Engineer: The target is a DUF11 domain-containing protein from Streptomyces: MMTMRRAAVAVSVAVATVVGTGGGAGAVAPEADVAHHGYATLSGDRLDVLVLTHNHGPSALEDVTLRVEVSVPLVSAGRRLPAGCVWGGERTVLCSTGALPADGERRETLLDLRTAGTTHEVTVHVTTAWNGGATDRSPENDDHRVLVPATGDPYVF

The starting binder is: QFTDEMMRIFVIFIETNPKERPEYREYAKKLVKEFYGVSDEEFDKKYEEKKEKYKDYIEKELKKLQ

Backbone model:
């Protein structure tokens, strides 16, 4: 009666502890593979950017900082960014993605930006500014440059 | 509201790009005061706390620039 209880309890606690500590604790940097995909549209001074961020793993990430940089200055005065985003300068927005489990759901970042003045095109550069200190296994998936003409059409990356 | 994660973003971004962003800390402090009402003193205190917390990561990244 009592002998079976000790084995079952020990196994359950060990399994839960292993799952809880597997998320990148320790001295060696975890490995991850963060990917960004999405599109941008430009119409007049309105620049909309959608970024879908995914982590292929193997390590889960508690947060990632996405960097969106544009080839022209953006209007920041009087314009509040979405929660978790900050201005990184005149051309740069930095956003927290939140947690990215290994092979989990993608995290959406949607930016409604205004360029300073009207332009015929911009380049949008989407990168990972910080991945929680992990080693990036596949860096080309998280560094994109896309040319966005002022057509109102989506340009995919 | 202004979060711990947002301060981390500023600190890591600024400190790992010192030559490209020499004046950005003052700009960030101005924006955070405007949008979130954080005083200069509180901003600087939290900034230095985060800089110390991530100093090993920052040093590692800065060595890549040399």
């Amino acid at each position: 009666m009592m002998t079976m209880r000790r084995a079952a309890v020990a196994v359950s606690v060990a399994v839960a502890t292993v799952v809880g500590t597997g998320g990148g604790a320790g001295a060696v940097a975890p490995e991850a593979d963060v990917a960004h995909h999405g599109y941008a549209t430009l119409s007049g001074d309105r620049l909309d950017v959608l970024v879908l961020t995914h982590n292929h793993g193997p390590s889960a990430l508690e947060d990632v900082t996405l960097r969106v940089e544009v080839s022209v200055p953006l209007v920041s005065a009087g314009r509040r960014l979405p929660a978790g985003c900050v201005w990184g300068g005149e051309r740069t927005v930095l956003c927290s993605t939140g947690a990215l489990p290994a092979d989990g759901e993608r995290r959406e970042t949607l930016l409604d930006l205004r360029t300073a003045g009207t332009t015929h095109e911009v380049t949008v550069h989407v990168t990972t500014a910080w991945n929680g200190g992990a080693t990036d296994r596949s860096p080309e998936n998280d560094d994109h440059r896309v040319l966005v003409p002022a057509t109102g059409d989506p340009y995919v990356f | 509201q202004f979060t711990d994660e947002m301060m981390r973003i500023f600190v890591i971004f600024i400190e790992t790009n010192p030559k490209e962003r020499p004046e950005y800390r003052e700009y960030a402090k101005k924006l955070v005061k405007e949008f979130y009402g954080v005083s200069d003193e509180e901003f600087d205190k939290k900034y230095e706390e985060k800089k110390e917390k991530y100093k090993d990561y920052i040093e590692k990244e800065l060595k890549k620039l040399q």

Analyst: Every structure and binding outcome here is predicted from a model, not measured.

Engineer: The first mutant is M6S. In the binder's first helix, M6 rests against target G84 and V86. What happens?

Analyst: Computed binding goes down sharply, and the mutant cannot be placed reliably on the target. Serine is probably too short and polar to cover that valine.

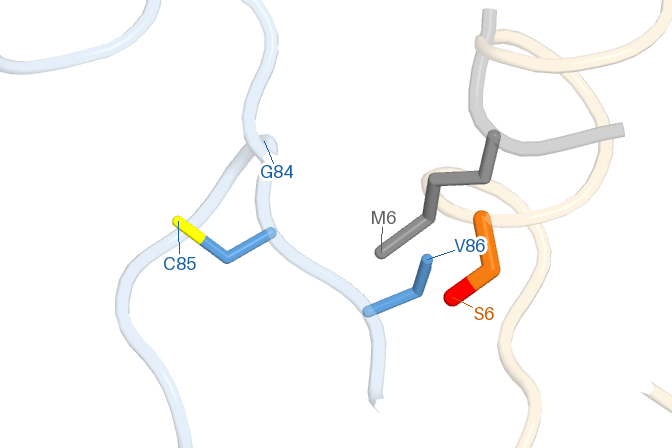
M6S beside target G84, C85 and V86, with the old side chain gray, the new one orange and target residues blue. Throughout, dashed lines are the polar contacts of just the one model drawn; a bond that most other predictions lack is treated as absent in the text.

Engineer: What about F35S, in the second helix? F35 lies along target loop residues G78, R79 and R80, and its backbone hydrogen-bonds to R80.

Analyst: Computed binding is about the same. Serine makes no steady contact, so the ring appears dispensable in this design.

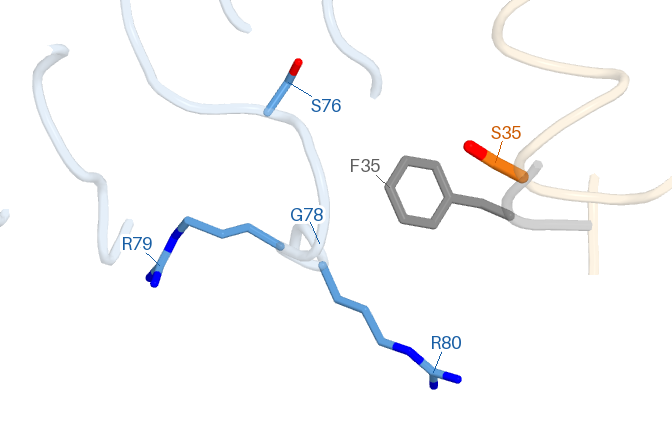
F35S near target G78, R79 and R80.

Engineer: And F35Y, adding a hydroxyl to the ring against that loop?

Analyst: Again, predicted binding hardly moves. Tyrosine trades the old contacts for a hydrogen bond to the backbone of target S76, suggesting a tolerant position.

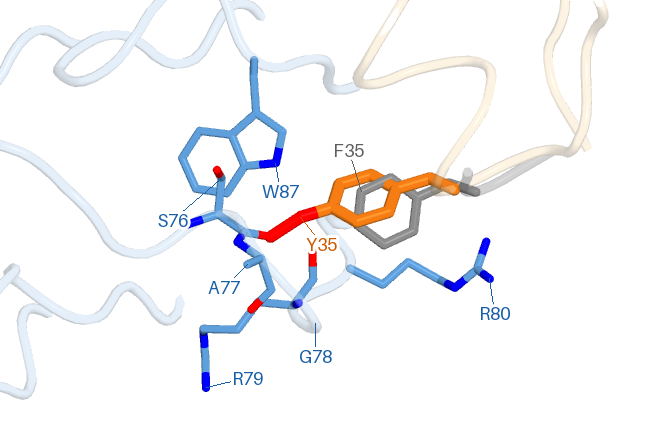
F35Y near target S76 and G78 through R80.

Engineer: Next is R8S/Y24R. R8, in the first helix, forms a salt bridge with target D63 and touches W130. Y24, in the second, hydrogen-bonds to the backbone of target W87 and G88.

Analyst: The pair is predicted to diminish binding, and its placement is uncertain. Losing either the salt bridge or the hydrogen bonds could be responsible.

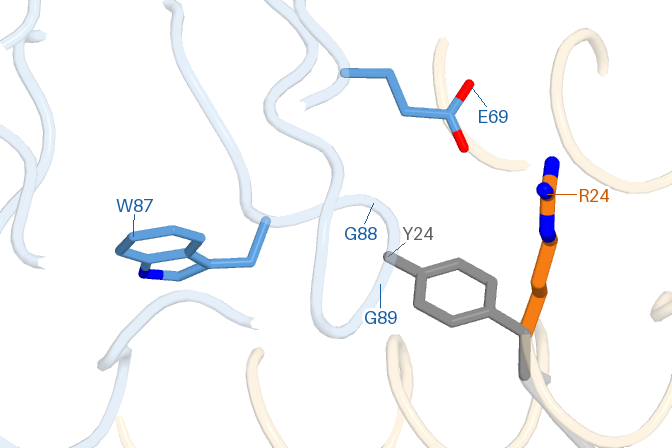
Y24R near target E69, W87, G88 and G89.

Engineer: What does R8Y do alone, replacing the arginine at target D63 and W130?

Analyst: Computed binding goes far down, with no dependable bound arrangement. Tyrosine could lie against tryptophan, but it lacks the positive charge that likely matters beside D63.

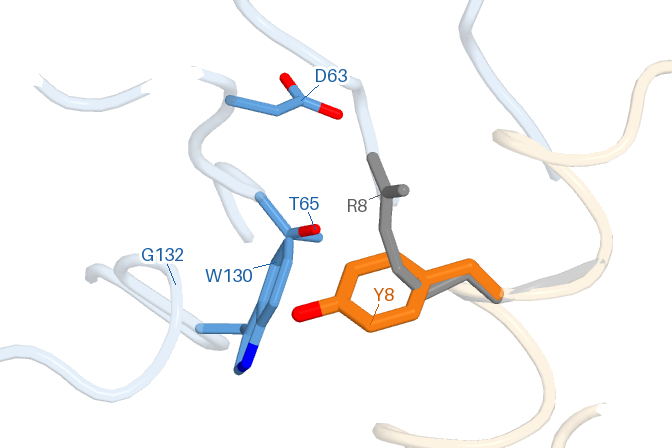
R8Y laid onto the earlier design's pose, near target D63 and W130.

Engineer: Then F10L, where the first helix meets V86 on a target strand?

Analyst: It is predicted to boost binding greatly and becomes the running best. Leucine still touches V86. Binder F13 gains contact with target T92, binder Y27 reaches target E90, and binder E34 hydrogen-bonds to the backbone of target G78. Binder Y24 loses its hydrogen bonds, and R8 loses some packing against target D63 while keeping the salt bridge. The smaller hydrophobic side chain may let the helices settle more favorably.

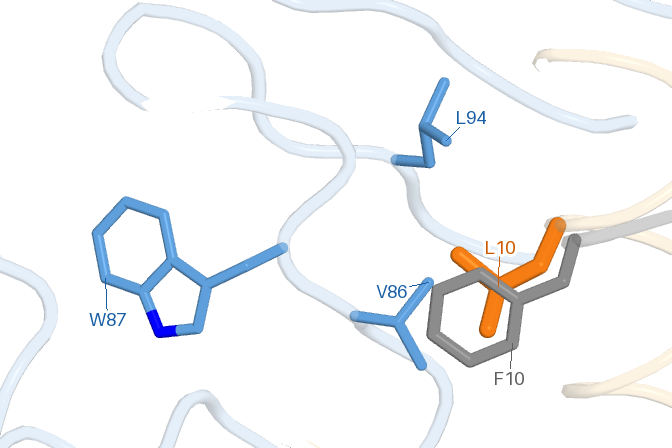
F10L beside target V86, W87 and L94.

Engineer: With F10L carried forward, how does M6F/L31I fare? M6 touches target V86, and L31, in the second helix, leans on target W87.

Analyst: Computed binding drops steeply, and the new contacts are unclear. Both edits stay hydrophobic, so shape may be the trouble, whether the rigid ring, isoleucine's branch near the backbone, or both.

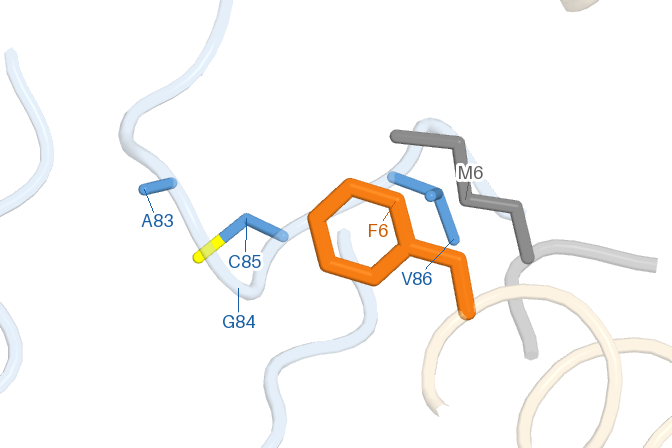
M6F near target A83 through V86.

Engineer: R8K keeps the charge facing target D63 and W130. What follows?

Analyst: Computed binding goes down. Lysine retains both the salt bridge and the tryptophan contact, so the contacts don't explain the loss. Arginine's broad, flat tip may simply suit those partners better.

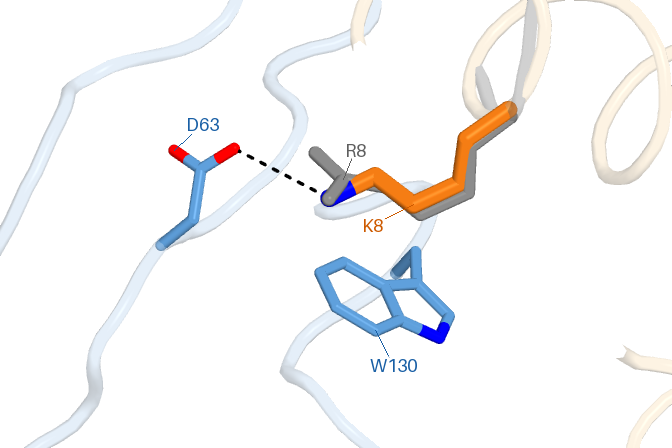
R8K beside target D63 and W130.

Engineer: Now Y27K/F35N, both in the second helix. Y27 hydrogen-bonds to target S76 and touches G89 and E90, while F35 lines the target loop from G78 to R80.

Analyst: This is predicted to diminish binding severely. K27 finds no stable partner, N35 only grazes the loop, and binder E34 loses its hydrogen bond. New contacts from binder I9 and L31 to target V86 and S76, respectively, don't compensate. The earlier tolerance at position 35 casts suspicion on Y27K, but that edit isn't isolated.

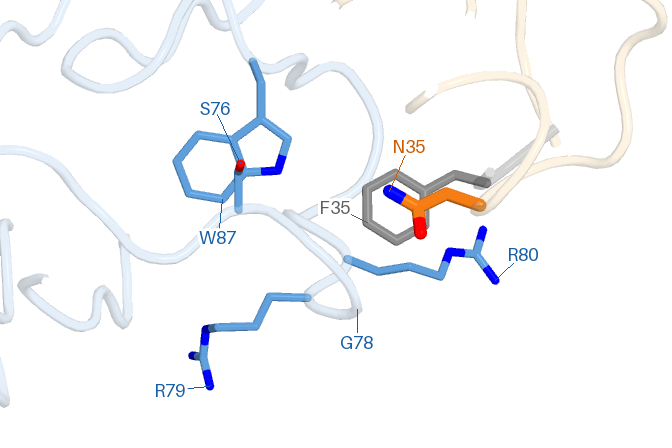
F35N near target G78, R79, R80 and W87.

Engineer: How about Y24L/L31K? Y24 now only brushes target E69, G88 and G89, and L31 sits against target W87.

Analyst: Computed binding goes up, making this the running best. L24 stays at the margin, while K31 touches W87 and hydrogen-bonds to target S76. Binder Y27 adds contacts with target W87 and G88 and a hydrogen bond to the G89 backbone. Lysine plausibly offers a carbon chain to the tryptophan and a polar tip to the serine, though neither edit can take sole credit.

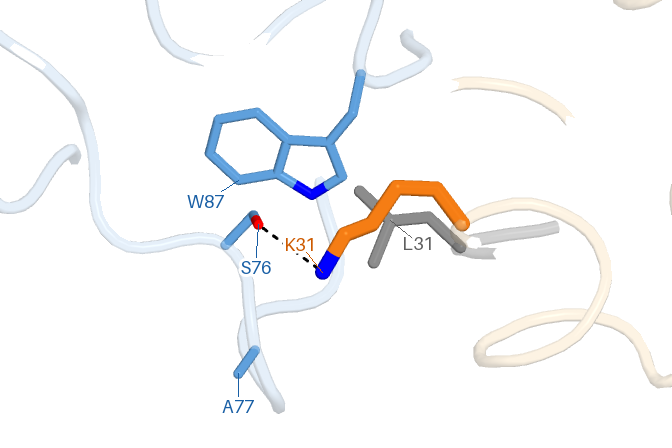
L31K beside target S76, A77 and W87.

Engineer: Building on F10L/Y24L/L31K, consider R8V/F13S. R8 pairs with target D63 and touches W130. F13, in the first helix, nestles among target R67, G88, T92 and L94.

Analyst: Predicted binding falls a long way, and no trustworthy placement emerges. The mutant removes both a charge pair and a ring covering the target's strands, and either could be costly.

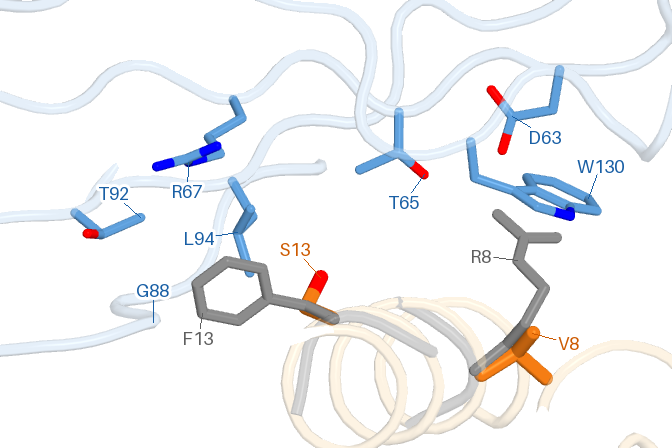
R8V/F13S laid onto the earlier design's pose, near target D63, R67, L94 and W130.

Engineer: What of E34W? In the second helix, E34 hydrogen-bonds to the backbone of target G78.

Analyst: That edit is predicted to diminish binding. Tryptophan merely skims G78, binder K31 loses its packing against target S76 and W87, and binder F35 loses its contact with G78. The bulky ring may unsettle its neighbors.

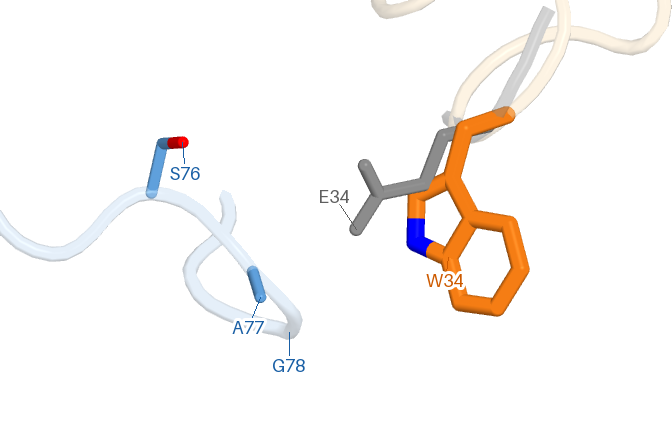
E34W beside target S76, A77 and G78.

Engineer: And L24N, where leucine makes only glancing contact with target G88 and G89?

Analyst: Computed binding holds about level, so the running best keeps L24. Asparagine is just as peripheral. Binder Y27 loses its added contacts with target W87, G88 and the G89 backbone, which suggests those contribute little.

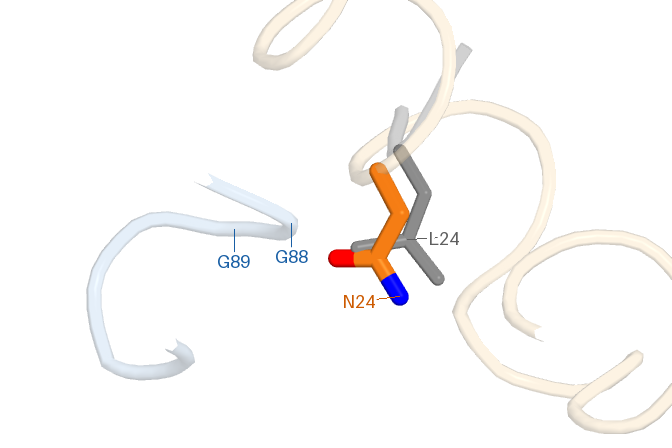
L24N near target G88 and G89.

Engineer: R8L puts a hydrophobic side chain where arginine meets target D63 and W130. How does it do?

Analyst: Computed binding goes down heavily, leaving the binder's position unresolved. As with tyrosine, a side chain that might suit W130 apparently cannot make up for leaving D63 unpaired.

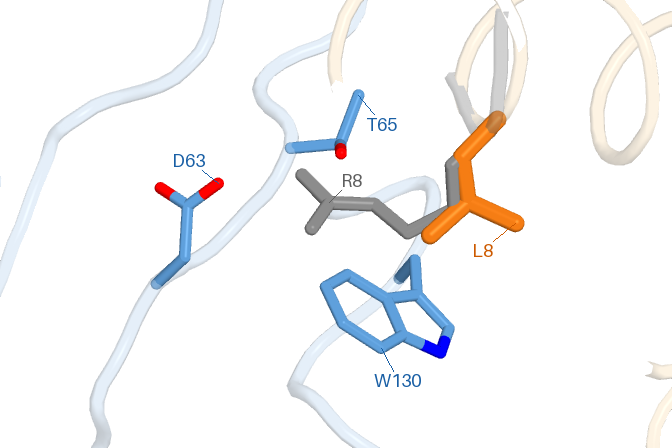
R8L laid onto the earlier design's pose, near target D63, T65 and W130.

Engineer: What about R8V/F13H? It replaces that same partner of target D63 and W130, plus the ring against target R67, G88, T92 and L94.

Analyst: A large loss of binding is predicted, again without a reliable placement. Histidine keeps a ring, though a smaller, more polar one. Since valine removes the charge, its effect could mask whatever histidine does.

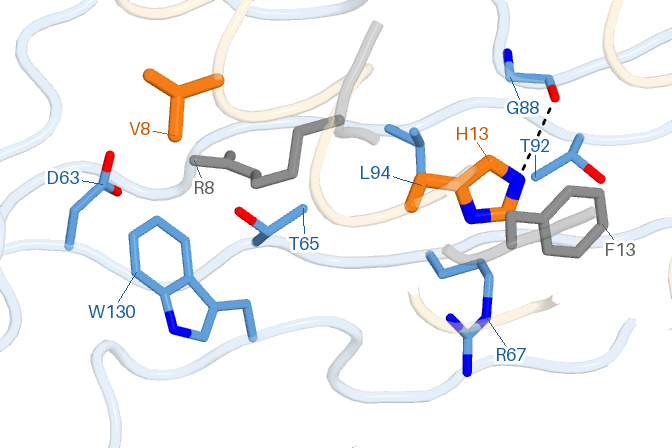
R8V/F13H near target D63, R67, L94 and W130.

Engineer: And Y27E/F35N? Y27 spans target W87 through E90, hydrogen-bonding to S76 and the G89 backbone. F35 touches target G78 through R80, and W87.

Analyst: Computed binding goes down sharply. E27 still touches G89 and E90 and bonds to the E90 backbone, but loses S76, while N35 makes only faint contact. Binder E34 loses its hydrogen bond, and binder E5 comes near the like-charged target D63. Lost aromatic packing and charge repulsion may both contribute, but the edits can't be separated.

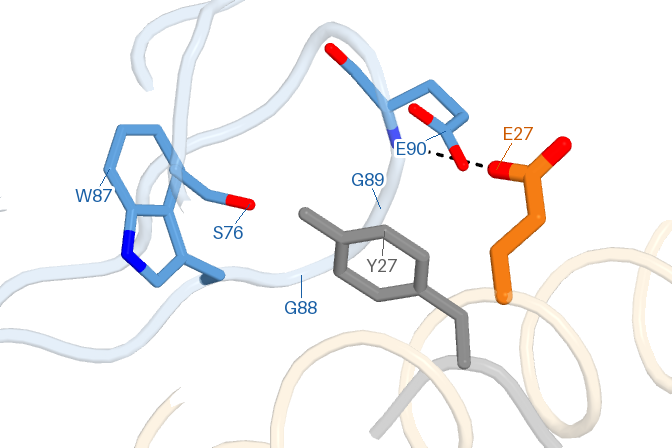
Y27E near target S76 and W87 through E90.

Engineer: Which mutant is best overall?

Analyst: F10L/Y24L/L31K, with a confidently modeled interface and computed binding far above the start: QFTDEMMRILVIFIETNPKERPELREYAKKKVKEFYGVSDEEFDKKYEEKKEKYKDYIEKELKKLQ

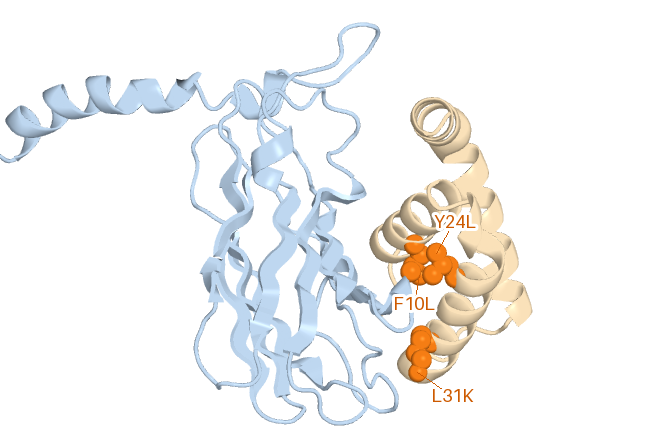
The final complex, with the target pale blue, the binder pale orange and the side chains of F10L/Y24L/L31K as orange spheres.

Engineer: So what does this target want from a binder?

Analyst: The predictions favor a first helix that lays hydrophobic side chains across the target's strands, with methionine at 6 and leucine rather than phenylalanine at 10, both against target V86. They also favor arginine at 8 for target D63 and W130, where even lysine falls short. Binder I9 and F13 cover target L94, and binder I12 and Y57 meet W130, though no mutant isolates their importance.

On the second helix, the favored design has Y27 and K31, each combining packing with a hydrogen bond around target S76 and W87, and E34 beside target G78. Positions 24 and 35 each tolerate a small polar residue as a single edit. The predictions argue against removing the charge at 8, serine at 6, tryptophan at 34, the M6F/L31I pair, and replacing both rings at 27 and 35 with polar side chains.